Side-chain replacements in a minibinder against a bacterial thiamine pyrophosphate-binding protein

A surface that mixes hydrocarbon with amides and charges poses a chemical problem: a binder must cover the nonpolar groups without stripping water from polar ones and leaving them unpartnered. The helical site considered here, on a bacterial thiamine pyrophosphate-binding protein, was such a surface. Nothing was measured in the laboratory, and every structure and outcome below was computed.

Target sequence: MTTTVGQYLLDRLKDYGVRHVFGVPGDYNLEFLDLIEDDPGLEWVGNCNELNGAYASDGYGRINSMAALVTTFGVGELSAINGVAGSYAESVPVVKIVGMPSRNASINRRYMHHTLGDGEFMKFYDMYRAITVARTVLNKQNAKSEIDRVLAECALHKKPVYIGIPADVAHLSIDVSTPMIYKPKSDKKS

Starting binder, 66 residues: GQEERLRRARELLEDAREVLRNLPESDPEGREMVETMIQVIENQIAMGGRFEAIFDFQARLLEDYR

A model of the two together, with the target as the first chain:
Amino acid sequence: MTTTVGQYLLDRLKDYGVRHVFGVPGDYNLEFLDLIEDDPGLEWVGNCNELNGAYASDGYGRINSMAALVTTFGVGELSAINGVAGSYAESVPVVKIVGMPSRNASINRRYMHHTLGDGEFMKFYDMYRAITVARTVLNKQNAKSEIDRVLAECALHKKPVYIGIPADVAHLSIDVSTPMIYKPKSDKKS
Amino acid sequence: GQEERLRRARELLEDAREVLRNLPESDPEGREMVETMIQVIENQIAMGGRFEAIFDFQARLLEDYR
Repeated sequence: MTTTVGQYLLDRLKDYGVRHVFGVPGDYNLEFLDLIEDDPGLEWVGNCNELNGAYASDGYGRINSMAALVTTFGVGELSAINGVAGSYAESVPVVKIVGMPSRNASINRRYMHHTLGDGEFMKFYDMYRAITVARTVLNKQNAKSEIDRVLAECALHKKPVYIGIPADVAHLSIDVSTPMIYKPKSDKKS
Repeated sequence: GQEERLRRARELLEDAREVLRNLPESDPEGREMVETMIQVIENQIAMGGRFEAIFDFQARLLEDYR
């Protein structure tokens, strides 16, 4: 079976029981939001700002098996962080989905700023390490395996995870002809 | 403890406000980022300053806007 990266993520979210997706539209998540709005199994629930979206997702995840929160890159990630941190502290399974600049634009901005690059586009990814149990940034090659892994970790630990989707990745075609049942690794600390 | 975390957060808040005052109106993206930092710090202070790592990150991020 062939689908898109974005649609594969939405289908796996529905498999985990997600029916409503919270968030705020922005320049880098519009193509992904189109997929949500076109999916008859999902309802987009727009929020006034990203923090309100994070609080709504926290509430949803407390009474549902999983919640999904969509923001844009940078300021949107920062705006939501206190809500996602609360979900981490309270063990609420929230999937934080971030529309990121396209891969070509990210590379060009890095080279335009510094030869060695300052990693500016990865700063927010790194910030979320403290308040998530799994993180990834999707591409065509890793999408199936990383979506399967990250969502399974979210479900196992009942804690937030982070999925970055560059704007030019959401509509890329992938082959998912053999569904993989990911079995999360045991938490060795318990 | 909490008193030290809140003191550090209030110092960072004043720092961020000063940075915002010095940002030109011709940099609306920079101004939006620093305004967002201010809101996040204010909310963390209201919640007792639970996540020091967030303050540490914001302090480093704020340097990009001086």

In the starting model, the binder's second helix lay against target Val75, Leu78, Ile81 and Asn82. A loop passed target Ala85, and the third helix reached target Lys123, Phe124 and Met127. All replacements were made in the binder. Each mutant was built from and compared with the reference, the best design up to that point, which at first was the starting binder.

1. Our calculations indicated that Asn43Gln with Phe51Ala was roughly neutral toward complex formation. In the second helix, both amides at position 43 only grazed target Leu51 and Asn82. In the loop, Phe51 had rested on target Ala85, which alanine scarcely reached. Either the ring contributed little here or the two changes offset each other. The reference was unchanged.

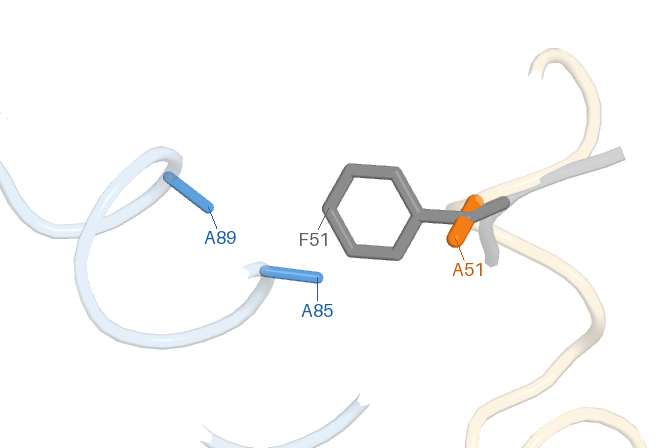
Phe51Ala near target Ala85 and Ala89, with the old side chain gray, the new one orange and target residues blue. Only one of the repeated predictions is pictured each time, with dashes for its possible hydrogen bonds; the description keeps to bonds found in a majority of the models.

2. Under Phe57Trp and Asp64Pro, the predicted affinity moved downward. In the third helix, Phe57 had packed against target Lys123, Phe124 and Met127, while Asp64 formed a salt bridge with Lys123. The mutant could not be placed reliably. Proline removes the charge and interrupts helical hydrogen bonding, and tryptophan needs more room, so either could have been responsible.

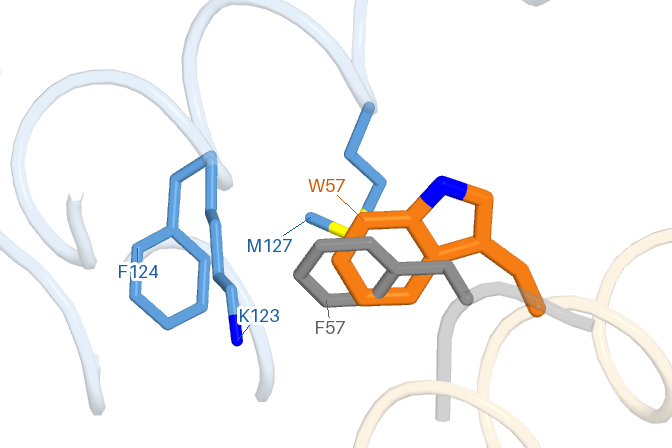
Phe57Trp beside target Lys123, Phe124 and Met127.

3. The computed outcome of Phe57Met for engagement of the target was essentially no change. Flexible, nonpolar methionine might have substituted for the ring against target Phe124 and Met127. However, the mutant's position was uncertain, so this apparent tolerance was doubtful, and the reference kept phenylalanine.

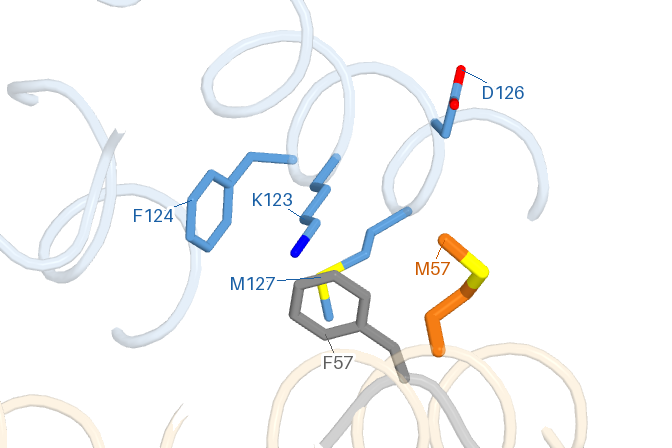
Phe57Met among target Lys123, Phe124, Asp126 and Met127.

4. Our calculations indicated that Ile54Val favored complex formation. This third-helix position packed against target Ile81 both before and after losing a methylene group. The smaller branched side chain may have settled more comfortably, although the contacts did not explain the gain. The mutant became the reference.

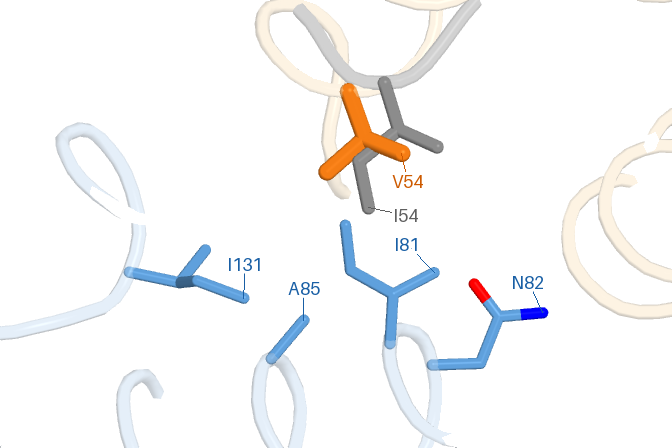
Ile54Val near target Ile81, Asn82, Ala85 and Ile131.

5. Under Met33Gln and Thr36Val, the modelled affinity fell sharply. From the second helix, Met33 had covered target Gly74, Val75 and Phe124, and Thr36 had met Val75, Leu78 and Ser79. The mutant gave no dependable arrangement. One replacement brought an amide to a nonpolar patch and the other removed a hydroxyl near a serine, but this pairing could not separate their effects.

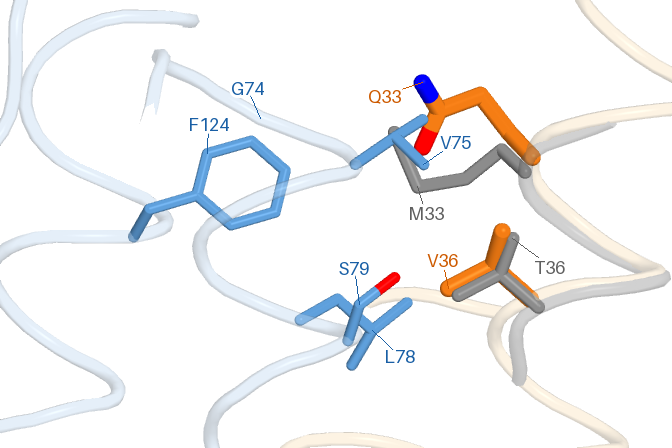
Met33Gln and Thr36Val, laid onto the earlier design's pose, with target Gly74, Val75, Leu78, Ser79 and Phe124.

6. The predicted outcome of Val40Leu with Gln44Ser was a loss. Val40, in the second helix, had packed against target Leu78 and Ile81 and made a backbone hydrogen bond to Asn82. One turn along, Gln44 had also hydrogen-bonded to Asn82. No trustworthy complex emerged, perhaps because serine was too short to reach that amide or because leucine crowded the surface.

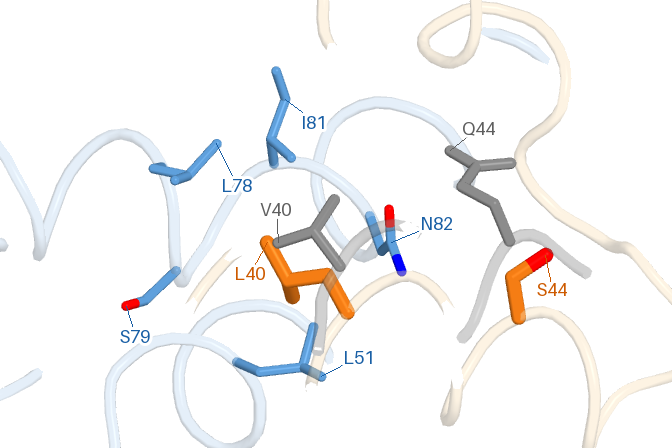
Val40Leu and Gln44Ser near target Leu78, Ile81 and Asn82.

7. Our calculations indicated that Glu32Pro with Phe57Leu strongly disfavored complex formation. Glu32 had leaned on target Val75, and Phe57 on Lys123 and Met127, but the mutant's contacts could not be established. Proline may have distorted the second helix, and leucine offered less surface than the ring. Neither was tested alone.

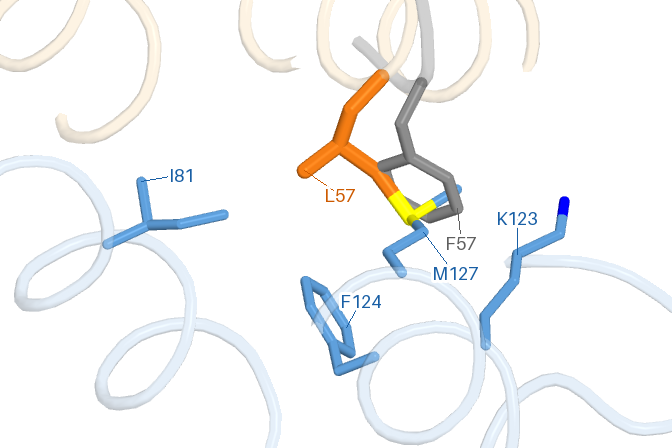
Phe57Leu with target Ile81, Lys123, Phe124 and Met127.

8. Under Val40Ile, the expected affinity dropped steeply. Only a methylene group was added, yet the model no longer found a convincing placement. Valine had sat against target Leu78 and Ile81 with its backbone bonded to Asn82, so extra bulk probably held the helix away from the surface. The earlier mutant containing Leu40 was consistent with this reading.

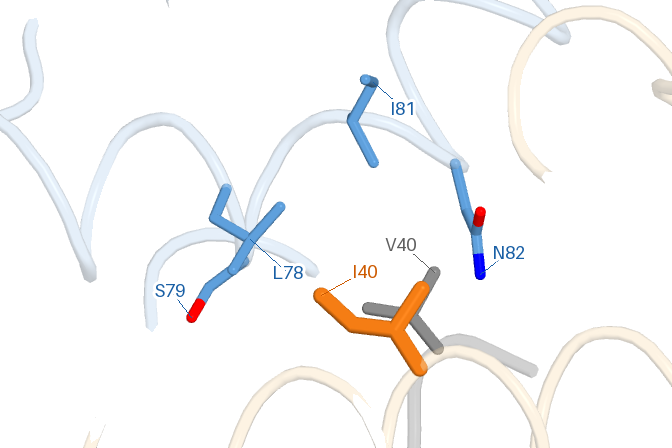
Val40Ile facing target Leu78, Ser79, Ile81 and Asn82.

9. The computed outcome of Met33His with Phe51Met was a large loss. Met33 had lain across target Gly74, Val75 and Phe124, and Phe51 across Ala85 and Ala89. The mutant's orientation was unresolved. Polar, rigid histidine seemed a poor match for the first patch, although removal of the loop's aromatic ring could also have contributed.

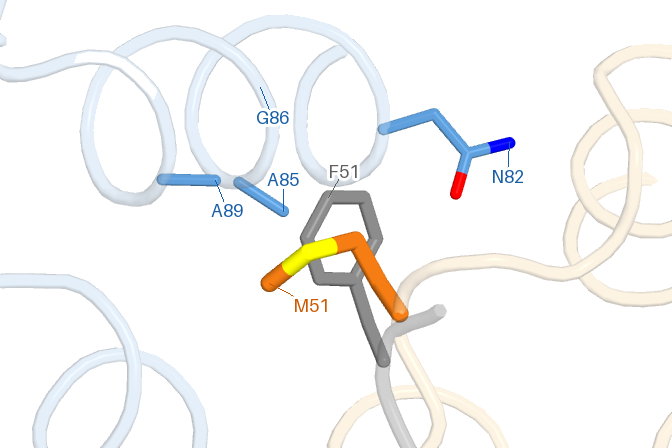
Phe51Met near target Asn82, Ala85, Gly86 and Ala89.

10. Our calculations indicated that Val54Gln disfavored complex formation. Valine had supplied a hydrocarbon contact to target Ile81, whereas the glutamine mutant had no well-defined position. Burying an amide against isoleucine would sacrifice hydrogen bonds to water without replacing them, a plausible source of the penalty. Val54 was retained.

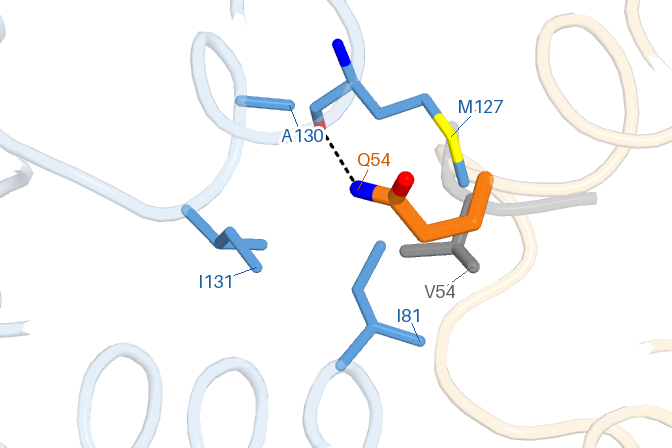
Val54Gln among target Ile81, Met127, Ala130 and Ile131.

11. Under Asn43Gln and Val54Met, the predicted affinity moved upward. Asn43 had only brushed target Leu51 and Asn82, but Gln43 hydrogen-bonded to Asn82. Met54 kept valine's contact with target Ile81 and extended to Ala85 and Ile131. Elsewhere, binder Arg50 gained a salt bridge to Glu90, Met33 reached Leu78, and Phe51 exchanged Ala89 for Asn82. Binder Phe57 left Lys123, and Gln58 left Leu78. Longer side chains apparently helped reseat the interface, although neither replacement could be credited alone. Both entered the reference.

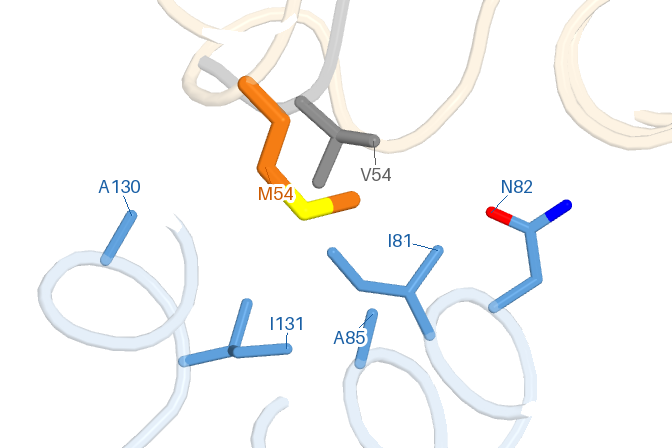
Val54Met beside target Ile81, Ala85, Ala130 and Ile131.

12. The modelled outcome of Met33Ile was an improvement. Isoleucine preserved the contacts with target Gly74, Val75 and Phe124 but gave up Leu78, while binder Phe57 gained Ala130. A compact hydrocarbon may have fitted this patch with less loss of side-chain freedom than methionine. The mutant became the reference.

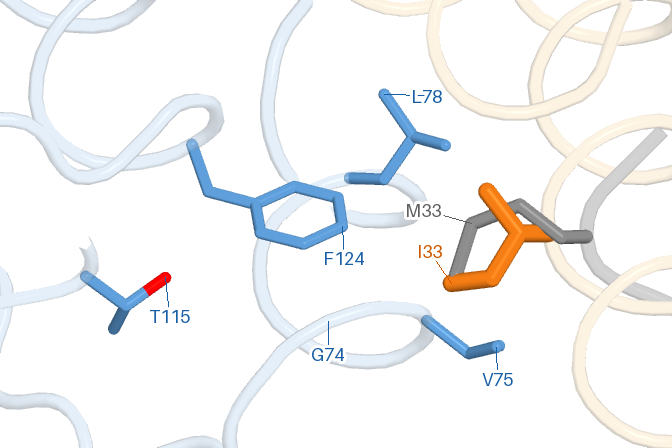
Met33Ile with target Gly74, Val75, Leu78 and Phe124.

13. Our calculations indicated that Gly30Ala disfavored complex formation. Neither residue at this second-helix position made lasting contact with the target, but nearby binder Ile33 lost its contact with target Gly74. Any effect of the added methyl was presumably indirect, and the contacts left it largely unexplained. The reference stood.

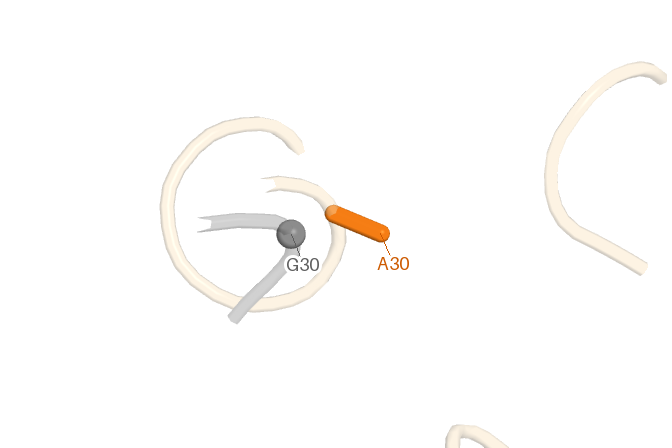
Gly30Ala, with no target residue close enough to be drawn.

14. Under Thr36Val, the computed affinity declined sharply. Valine packed against target Leu78 and Ser79 just as threonine had, so the contacts did not account for the result. Because the two residues have nearly the same shape, the hydroxyl probably mattered, although no hydrogen bond from it to the target was identified. This replacement might also have contributed to the loss in mutant 5.

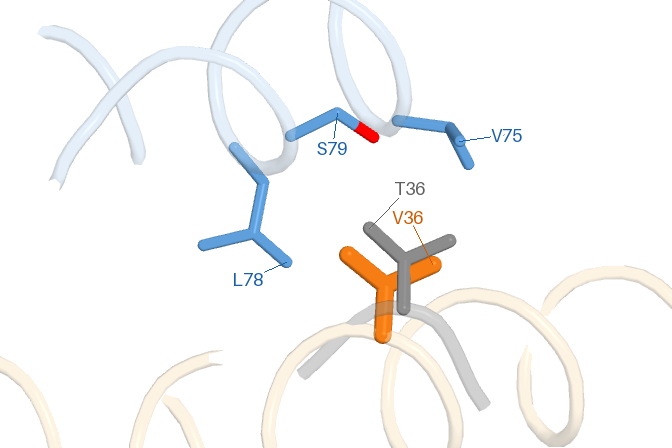
Thr36Val facing target Val75, Leu78 and Ser79.

15. The predicted outcome of Ile33Gln with Gln58Met was a large loss. Ile33 had covered target Gly74, Val75 and Phe124, whereas Gln58, in the third helix, had only skimmed Met127. The mutant could not be positioned with confidence. Every mutant with a polar residue at position 33 had now fared badly, suggesting a preference for nonpolar groups, though each carried a second replacement.

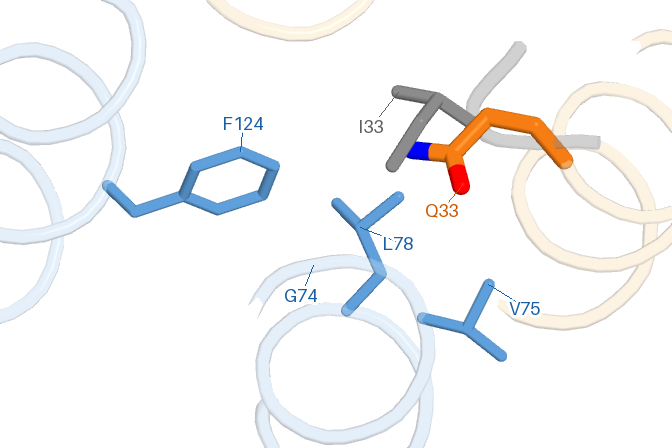
Ile33Gln near target Gly74, Val75, Leu78 and Phe124.

16. Our calculations indicated that Glu32Phe strongly disfavored complex formation. Glutamate had packed against target Val75, and no reliable complex was obtained with phenylalanine. A nonpolar neighbor was evidently no guarantee that a ring would fit. Glutamate may have suited the position by offering its methylene groups to valine while keeping its charge in water.

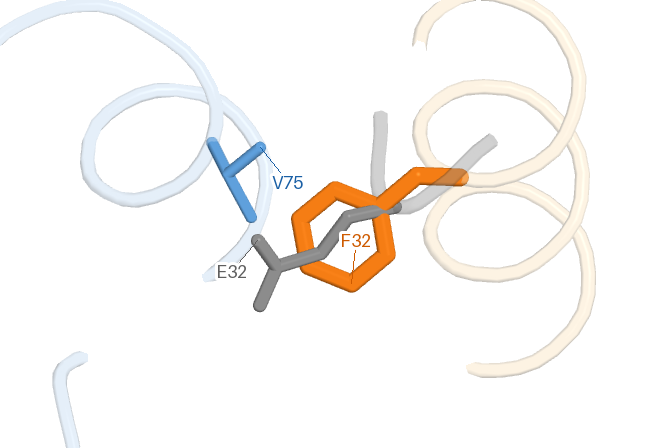
Glu32Phe beside target Val75.

17. Under Arg50Val, the expected affinity fell markedly. The loop's arginine had formed a salt bridge with target Glu90, whereas short, uncharged valine made no persistent contact. Binder Ile33, Met37 and Phe51 also lost their contacts with target Gly74, Leu78 and Asn82, respectively. The ion pair therefore seemed to help hold the wider interface in place, and arginine was kept.

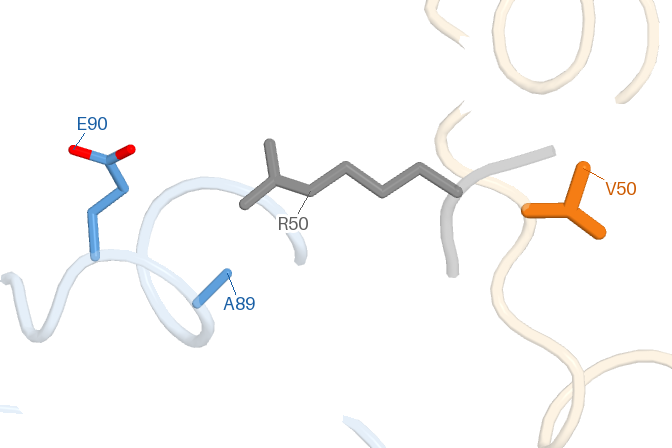
Arg50Val near target Ala89 and Glu90.

18. The computed outcome of Gly30Ala with Phe55Tyr was an improvement. Neither position touched the target steadily before or after, and binder Ile33 lost target Gly74 and Val75, so the contacts did not explain the gain. Since Gly30Ala alone had been unfavorable on the same reference, the tyrosine in the third helix was implicated, either by itself or together with alanine. Both replacements were carried forward.

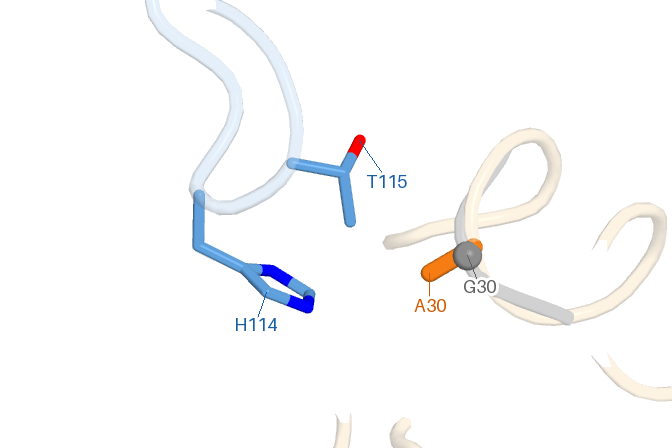
Gly30Ala near target His114 and Thr115, with the old binder laid onto the new pose.

This last mutant was the best design overall. It differed from the start by Gly30Ala, Met33Ile, Asn43Gln, Ile54Met and Phe55Tyr, and it was predicted to engage the target far better, through a confidently modelled interface.

Final sequence: GQEERLRRARELLEDAREVLRNLPESDPEAREIVETMIQVIEQQIAMGGRFEAMYDFQARLLEDYR

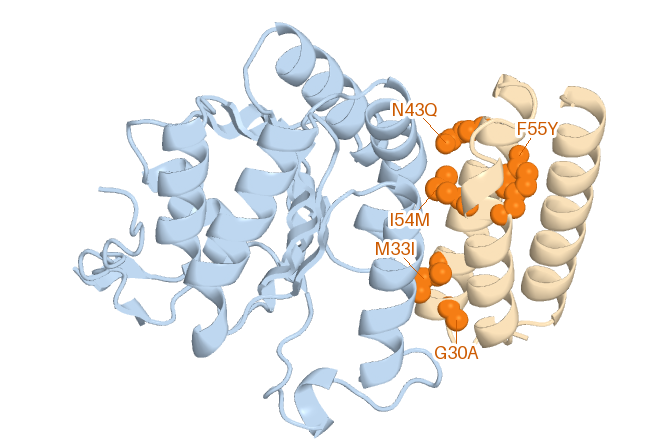
The final complex, with the target pale blue, the binder pale orange and the side chains that differ from the start as orange spheres.

For this target, the predictions favored a closely fitted nonpolar center. Binder position 40 was best served by a small valine against target Leu78 and Ile81, and position 33 by isoleucine against Phe124. Position 54 preferred a nonpolar side chain of suitable shape: valine surpassed isoleucine, and methionine, introduced with Gln43, surpassed valine while spanning target Ile81, Ala85 and Ile131. Binder Met37, Phe51, Phe57 and Leu61 extended the packing, although the need for the two rings was not established.

The predictions also favored particular polar groups around that center. These were Thr36 beside target Ser79, Glu32 beside Val75, and the long, positive Arg50 opposite Glu90. The final model further paired binder Gln43 and Gln44 with target Asn82, and Asp64 with Lys123, though these were never varied singly.

The calculations argued against extra bulk at position 40, an amide at 54, phenylalanine at 32, and valine in place of Thr36 or Arg50. Less certainly, because they appeared only in double mutants, polar residues at 33, serine at 44 and prolines in the contacting helices were also best avoided.